# Designing a minibinder against a Bacteroidota heme-binding protein

The target was a heme-binding protein from Bacteroidota.

Target sequence: MLLKKFSISLALAKQIAEKAEAEAVKQNLAVCIAVVNDAGRLVYFLKMDDSTNASGDIAIAKAQHAVNYRRDTRYHEEFLKQGQLRVLALPNTLSIEGGVQLVYDSKLIGAIGVSGAAAADDGRIATAGATFLSAIKGKE

Starting binder sequence: MSDKSLALLQAFQMSKNDKEFAAAFKQFAKQFIESDDGDIDVLQAALDFVESRKKQGLIDSDYYKLAKIILRALIKKKAKKQ

Predicted structure:
Amino acid sequence: MLLKKFSISLALAKQIAEKAEAEAVKQNLAVCIAVVNDAGRLVYFLKMDDSTNASGDIAIAKAQHAVNYRRDTRYHEEFLKQGQLRVLALPNTLSIEGGVQLVYDSKLIGAIGVSGAAAADDGRIATAGATFLSAIKGKE
Amino acid sequence: MSDKSLALLQAFQMSKNDKEFAAAFKQFAKQFIESDDGDIDVLQAALDFVESRKKQGLIDSDYYKLAKIILRALIKKKAKKQ
């Protein structure tokens, strides 16, 4: 038997990244934005001109964390803040806010990762991108 | 003070960029999680180093926050056992 899976397209990834970029611009912040598919492979990346080079790698890692663990990166950040240090034994994580799952019709189709501002701002920017999926779902 | 925890602190303090910092910090933190055999003063020195690097602009804010969260949790856990 075969599995049916939804995976984010390039076109949708671009639209999500543009919504996140618009939020960053509105807040006068410079970030990197990465969108990965359901397998954690990079589909789309943008770097705002004033963002740091390290933010690119971190944005990708946050997106990969979110899709691979099926939890926003903030989830694991909270566990570390509570002293649950076994989170550090989990492979390939970046447990700081800014990685957000992309869910369509209850299916994980990818993730968005944002880095370059404060973690809470990164999270807000990522969520602005992810909210685009809710708008599409409401029109279908 | 164990020689292993000091050696890992020294390696962590010698990191030159964000990639070296992340790798060295992971090994340093792992020692305290797995062995429970480090000195709280070593953890405090690591925290002071991380704070100094942030003030100098030599560490990305996400790596700084992650290291600080982990170090504070390790210090708190170690203090309860003493």

All structures and binding outcomes described here were predicted by computer, not measured.

## Helix 4 and the target's leucines

The first candidate, I70Y/L74Y, was predicted to bind far more poorly than the starting sequence. In helix 4 of the binder, I70 had rested against target L88, and L74 against target L85. With both tyrosines present, no reliable bound arrangement emerged. The rings may have been too bulky for this leucine surface, though neither could be blamed individually.

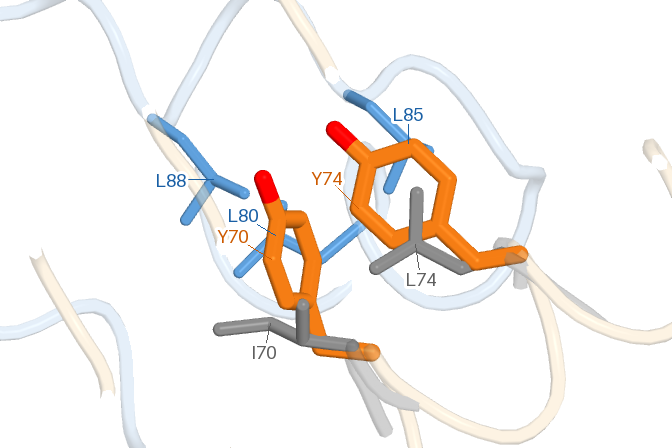
I70Y/L74Y laid onto the starting design's pose near target L80, L85 and L88, with old side chains gray, new ones orange and target residues blue. In every panel, a dashed line is a polar contact in that particular model; the text counts only contacts that most of the models share.

When I70V was compared with the starting sequence, its predicted binding was better. The valine kept target L88 and also reached target L80. Elsewhere, binder I33, Y63 and L66 gained contacts with target R86, L94 and L88, respectively, while binder I69 lost target E77. Removing one methyl group may have let the helix settle more closely. This candidate became the parent sequence, the basis for further edits and comparisons.

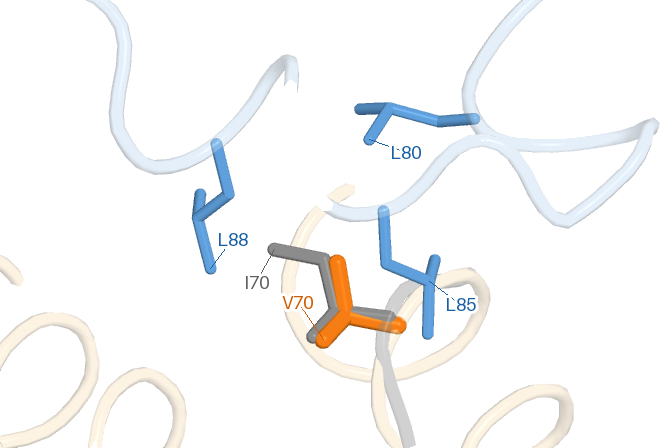
I70V beside target L80, L85 and L88.

## The surface from target I58 to L88

For D62M/Y63I, the computed effect on binding was strongly unfavorable. Binder D62, early in helix 4, had formed a salt bridge with target K62 and a hydrogen bond with target S115, while lying against target I58 and I96. Binder Y63 had touched target I58 and L94. The candidate could not be placed confidently on the target. Methionine cannot replace a carboxylate's polar interactions, but the loss of the tyrosine ring may also have mattered.

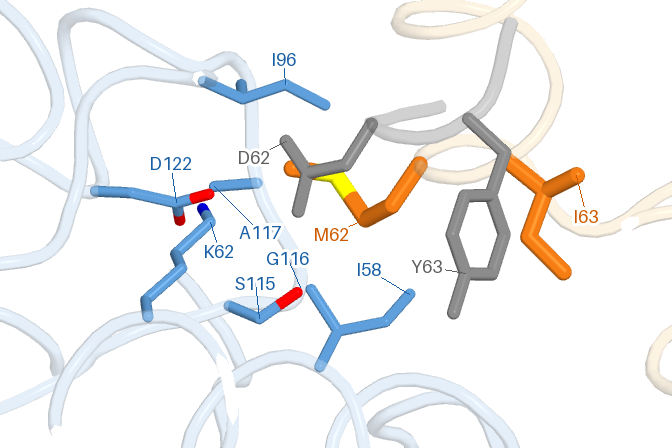
D62M/Y63I with target I58, K62, I96 and S115.

K26E/K77R seemed, in the model, to hurt binding. Binder K26, in helix 2, had lain against target L88, whereas the shorter glutamate made no lasting contact. In helix 4, R77 only grazed target G83 and L85, where the lysine had held no stable contact. Binder I69 regained target E77, but binder I33 lost target R86 and binder L66 lost target L88. Weaker coverage of L88 was a plausible cause.

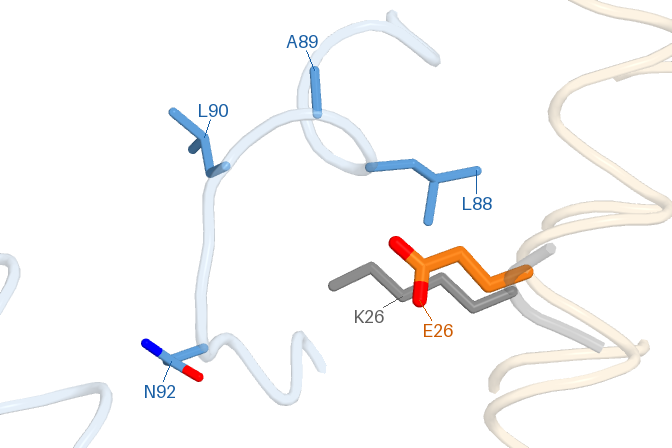
K26E near target L88, A89 and L90.

Relative to the parent sequence, L66M made a much poorer predicted binder. The leucine, in helix 4, had spanned target L88 and I96, but methionine touched only I96. A branched side chain may have suited this space better than a flexible one, although the lost contact hardly explained so large a drop.

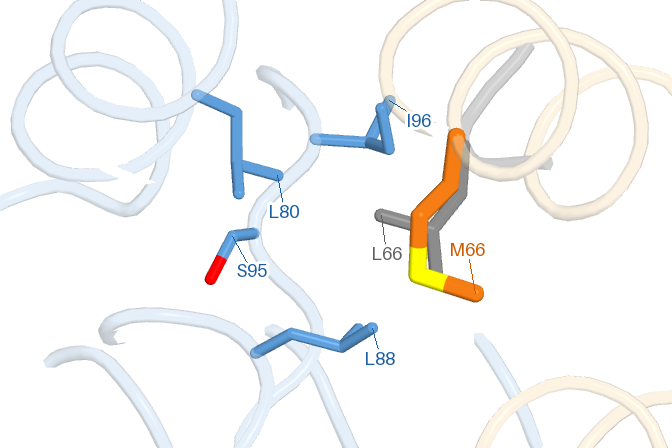
L66M among target L80, L88, S95 and I96.

The A29F/D60S candidate was judged worse in predicted binding. In helix 2, F29 turned alanine's marginal contact with target L88 into packing against L85 and L88, but binder I33 lost target R86 and L88. In the loop before helix 4, D60 had packed against target A54 and I58 and hydrogen-bonded to target S55; serine merely brushed I58. Either a displaced I33 or a loosened loop could have outweighed the new aromatic contacts.

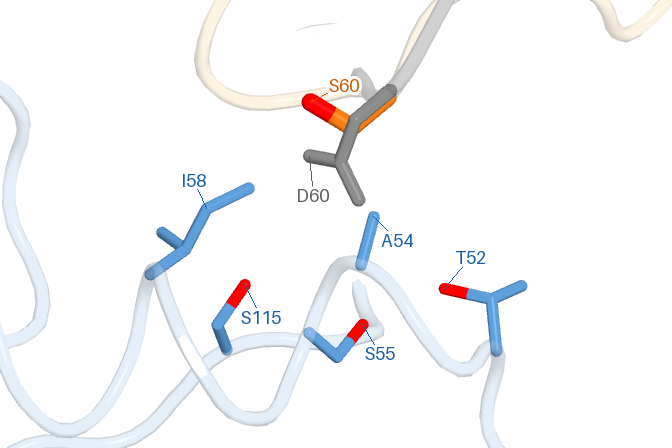
D60S near target A54, S55 and I58.

The modelled effect of L74V was unfavorable. Leucine had packed against target L85, which the shorter valine scarcely reached, suggesting that this position needed length. Binder I33 also lost target R86, and binder K65 lost its salt bridge with target E77, along with its proximity to the like-charged target K81.

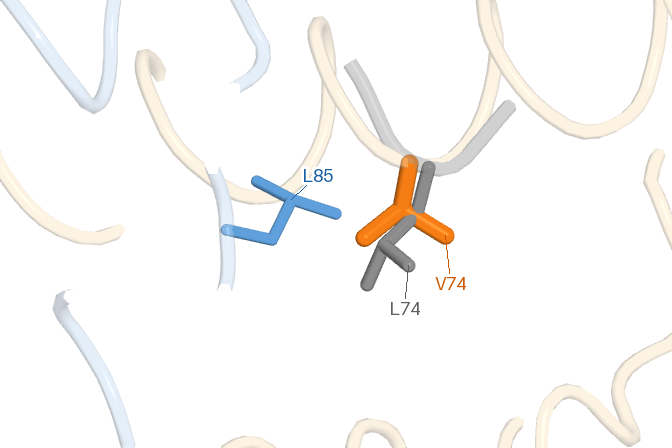
L74V opposite target L85.

K26Y/K65R appeared to weaken predicted binding. Y26 still touched target L88. In helix 4, R65 reproduced the lysine's salt bridge with target E77 and its packing on target I96 and A119, and remained near target K81. Binder S61 gained a hydrogen bond to the backbone of target A117, while binder I33 lost target R86 and binder L66 lost target L88. The edited residues' own contacts did not explain the decline.

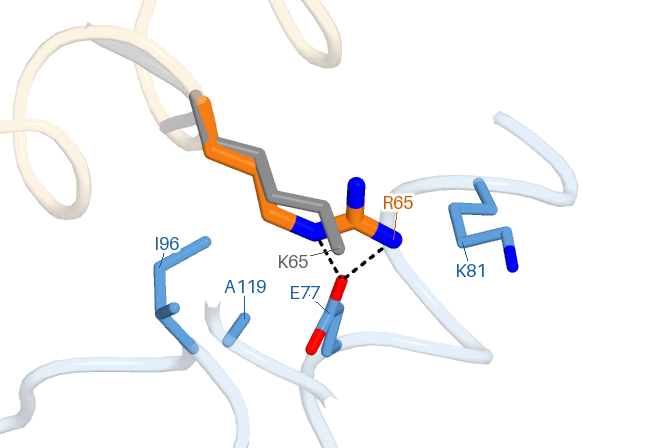
K65R with target E77, K81, I96 and A119.

## The loop and the start of helix 4

D60E/Y63V was expected to bind less well than the parent sequence. Glutamate kept target A54 and I58 but moved the hydrogen bond from target S55 to S115. Valine lost the tyrosine's contact with target L94 and made only glancing contact with target I58. Reduced packing at binder position 63 was a likely cost, but the two edits were not separated.

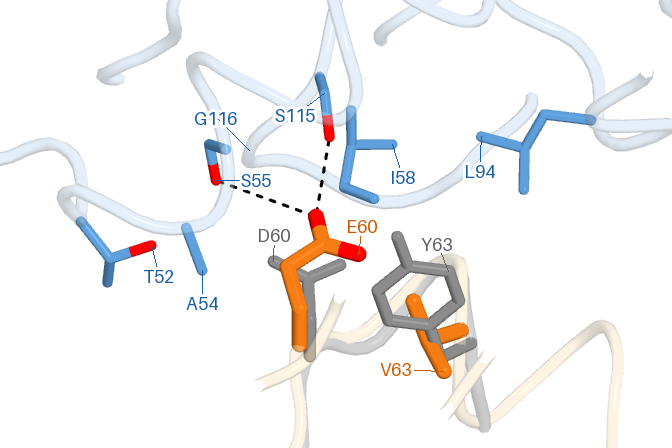
D60E/Y63V near target A54, S55, I58, L94 and S115.

Set against the parent sequence, D62Q was judged far worse in predicted binding. No dependable pose was found. Glutamine can form hydrogen bonds, but it is longer than aspartate and uncharged, so it could not preserve the salt bridge with target K62. This single edit showed how sensitive binder position 62 was in the model.

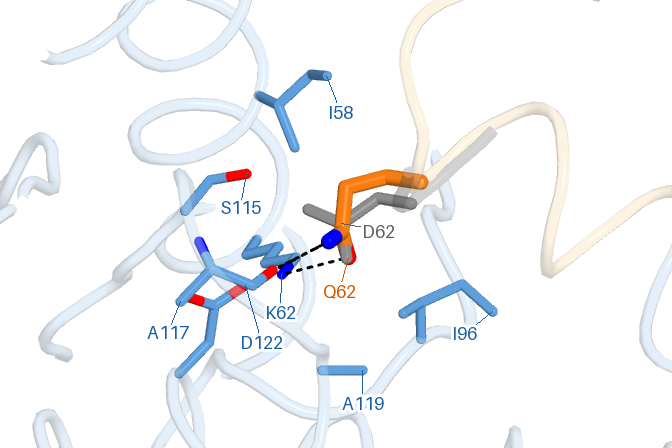
D62Q with target I58, K62, I96, S115 and D122.

For D60H, the computed effect was strongly favorable. Like aspartate, histidine packed against target A54 and I58 and hydrogen-bonded to target S55, so the contact partners alone did not account for the gain. Its ring may have covered this nonpolar patch more fully while keeping a polar atom available. D60H joined I70V in the parent sequence.

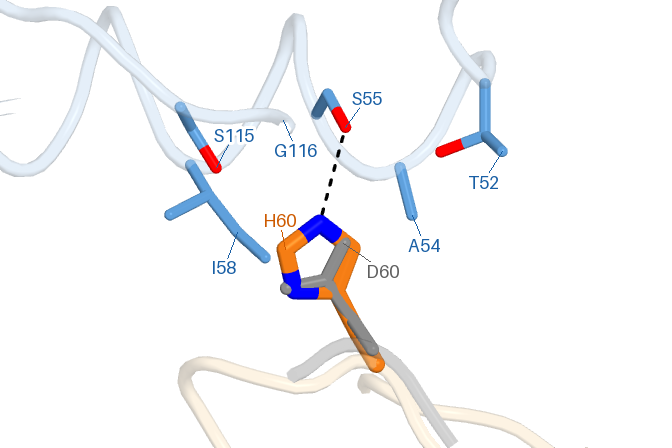
D60H beside target A54, S55, I58 and S115.

K19F/K65F seemed to do great harm to predicted binding. In helix 2, F19 reached target D57, where lysine had made no persistent contact. F65 packed against target E77, I96 and A119 but could not form the salt bridge to E77, and binder L66 lost target L88. Both rings thus lay against acidic residues without balancing their charge, a probable penalty.

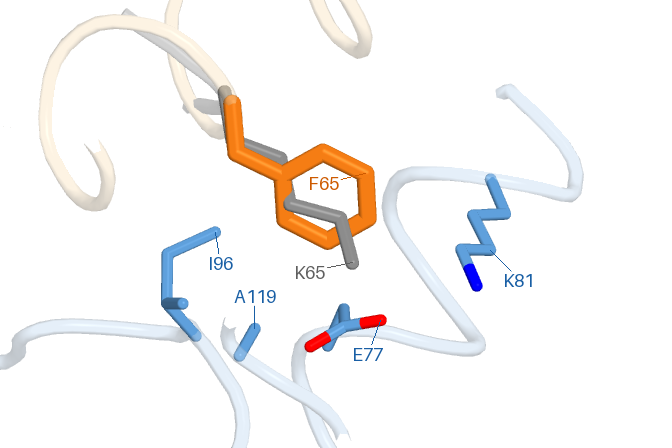
K65F with target E77, K81, I96 and A119.

Relative to the parent sequence, K65R alone gave a roughly equivalent predicted binder and was not retained. Arginine preserved the salt bridge to target E77, the packing on I96 and A119, and the proximity to K81. Either positive residue apparently served here. That cast suspicion on K26Y in the earlier pair, although the parent sequence had since changed.

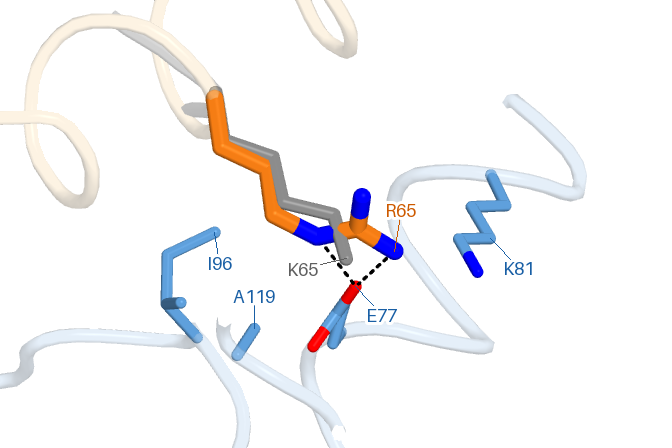
K65R among target E77, K81, I96 and A119.

When D62E was assessed, its predicted binding was far worse. Glutamate kept the salt bridge with target K62, the hydrogen bond to target S115 and the packing on target I58 and I96. It also pressed against K62 and stayed near the like-charged target D122. Charge alone was evidently insufficient, and the extra methylene may have crowded a site that fitted aspartate.

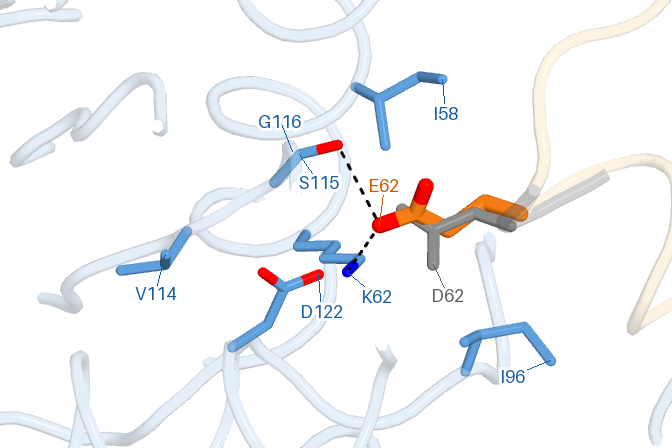
D62E with target I58, K62, I96, S115 and D122.

## Along helices 2, 3 and 4

The modelled effect of K30L/A73V was favorable. In helix 2, L30 packed against target L88 and A89, where lysine had found no regular partner. In helix 4, V73 extended alanine's contact with target L85 to K81 and G83. Binder L66 lost target L88, but the broader nonpolar coverage probably compensated. Both edits entered the parent sequence, their separate contributions unknown.

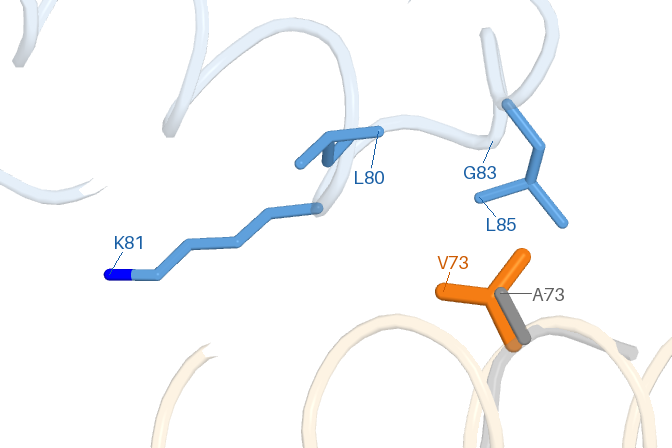
A73V near target L80, K81, G83 and L85.

S52D seemed not to matter for predicted binding and was not carried forward. Neither serine nor aspartate at this helix 3 position made sustained contact with the target, consistent with a site outside the interface.

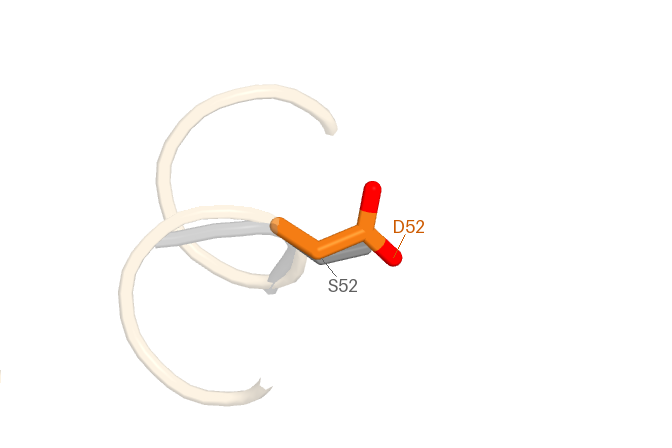
S52D, with no target residue close enough to be drawn.

Compared with the parent sequence, L66M/L74I made a poorer predicted binder. M66 added target L94 and S95 to the leucine's contact with I96, and I74 kept target L85, but binder I33 lost target L88. Since L66M had already fared badly alone, methionine was the likelier culprit, despite touching more residues.

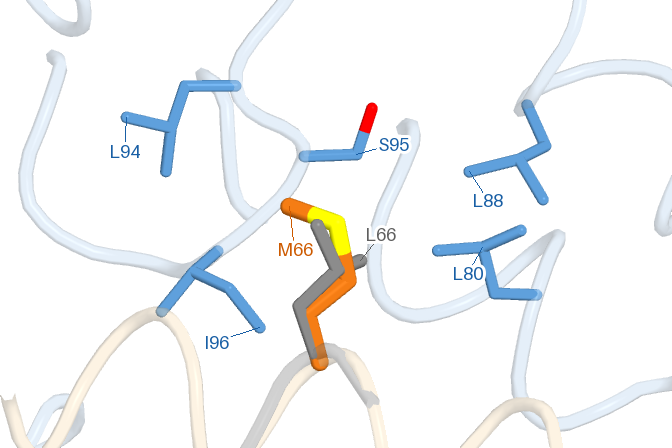
L66M among target L80, L88, L94, S95 and I96.

## What the target wants from a binder

The best design carried K30L/D60H/I70V/A73V. It had a confidently modelled interface and was predicted to bind far better than the starting sequence.

Final binder sequence: MSDKSLALLQAFQMSKNDKEFAAAFKQFALQFIESDDGDIDVLQAALDFVESRKKQGLIHSDYYKLAKIVLRVLIKKKAKKQ

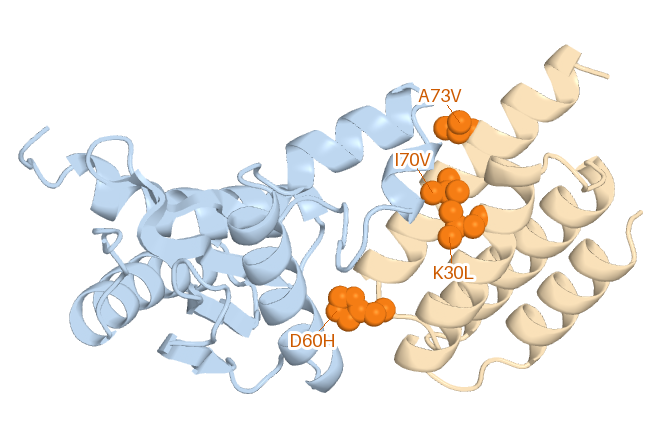
The final complex, with the target pale blue, the binder pale orange and side chains that differ from the start shown as orange spheres.

The predictions favored aliphatic side chains over target L80, L85 and L88: valine at binder position 70, leucine at 74, and the L30/V73 pair. Binder K26, I33 and I69 completed this surface, while L66 covered target I96.

Around target I58, they favored histidine at binder position 60, which in the final model hydrogen-bonded to target S55 and S115, and aspartate at 62, facing target K62. Binder Y63 was best kept, although it was never changed alone. Binder position 65 suited lysine or arginine opposite target E77.

The predictions argued against lengthening or neutralizing binder D62, placing methionine at 66 and shortening L74. Paired aromatic edits at 70 and 74, or at 19 and 65, also fared badly. Throughout, side-chain shape and length appeared to matter more than simply touching additional target residues.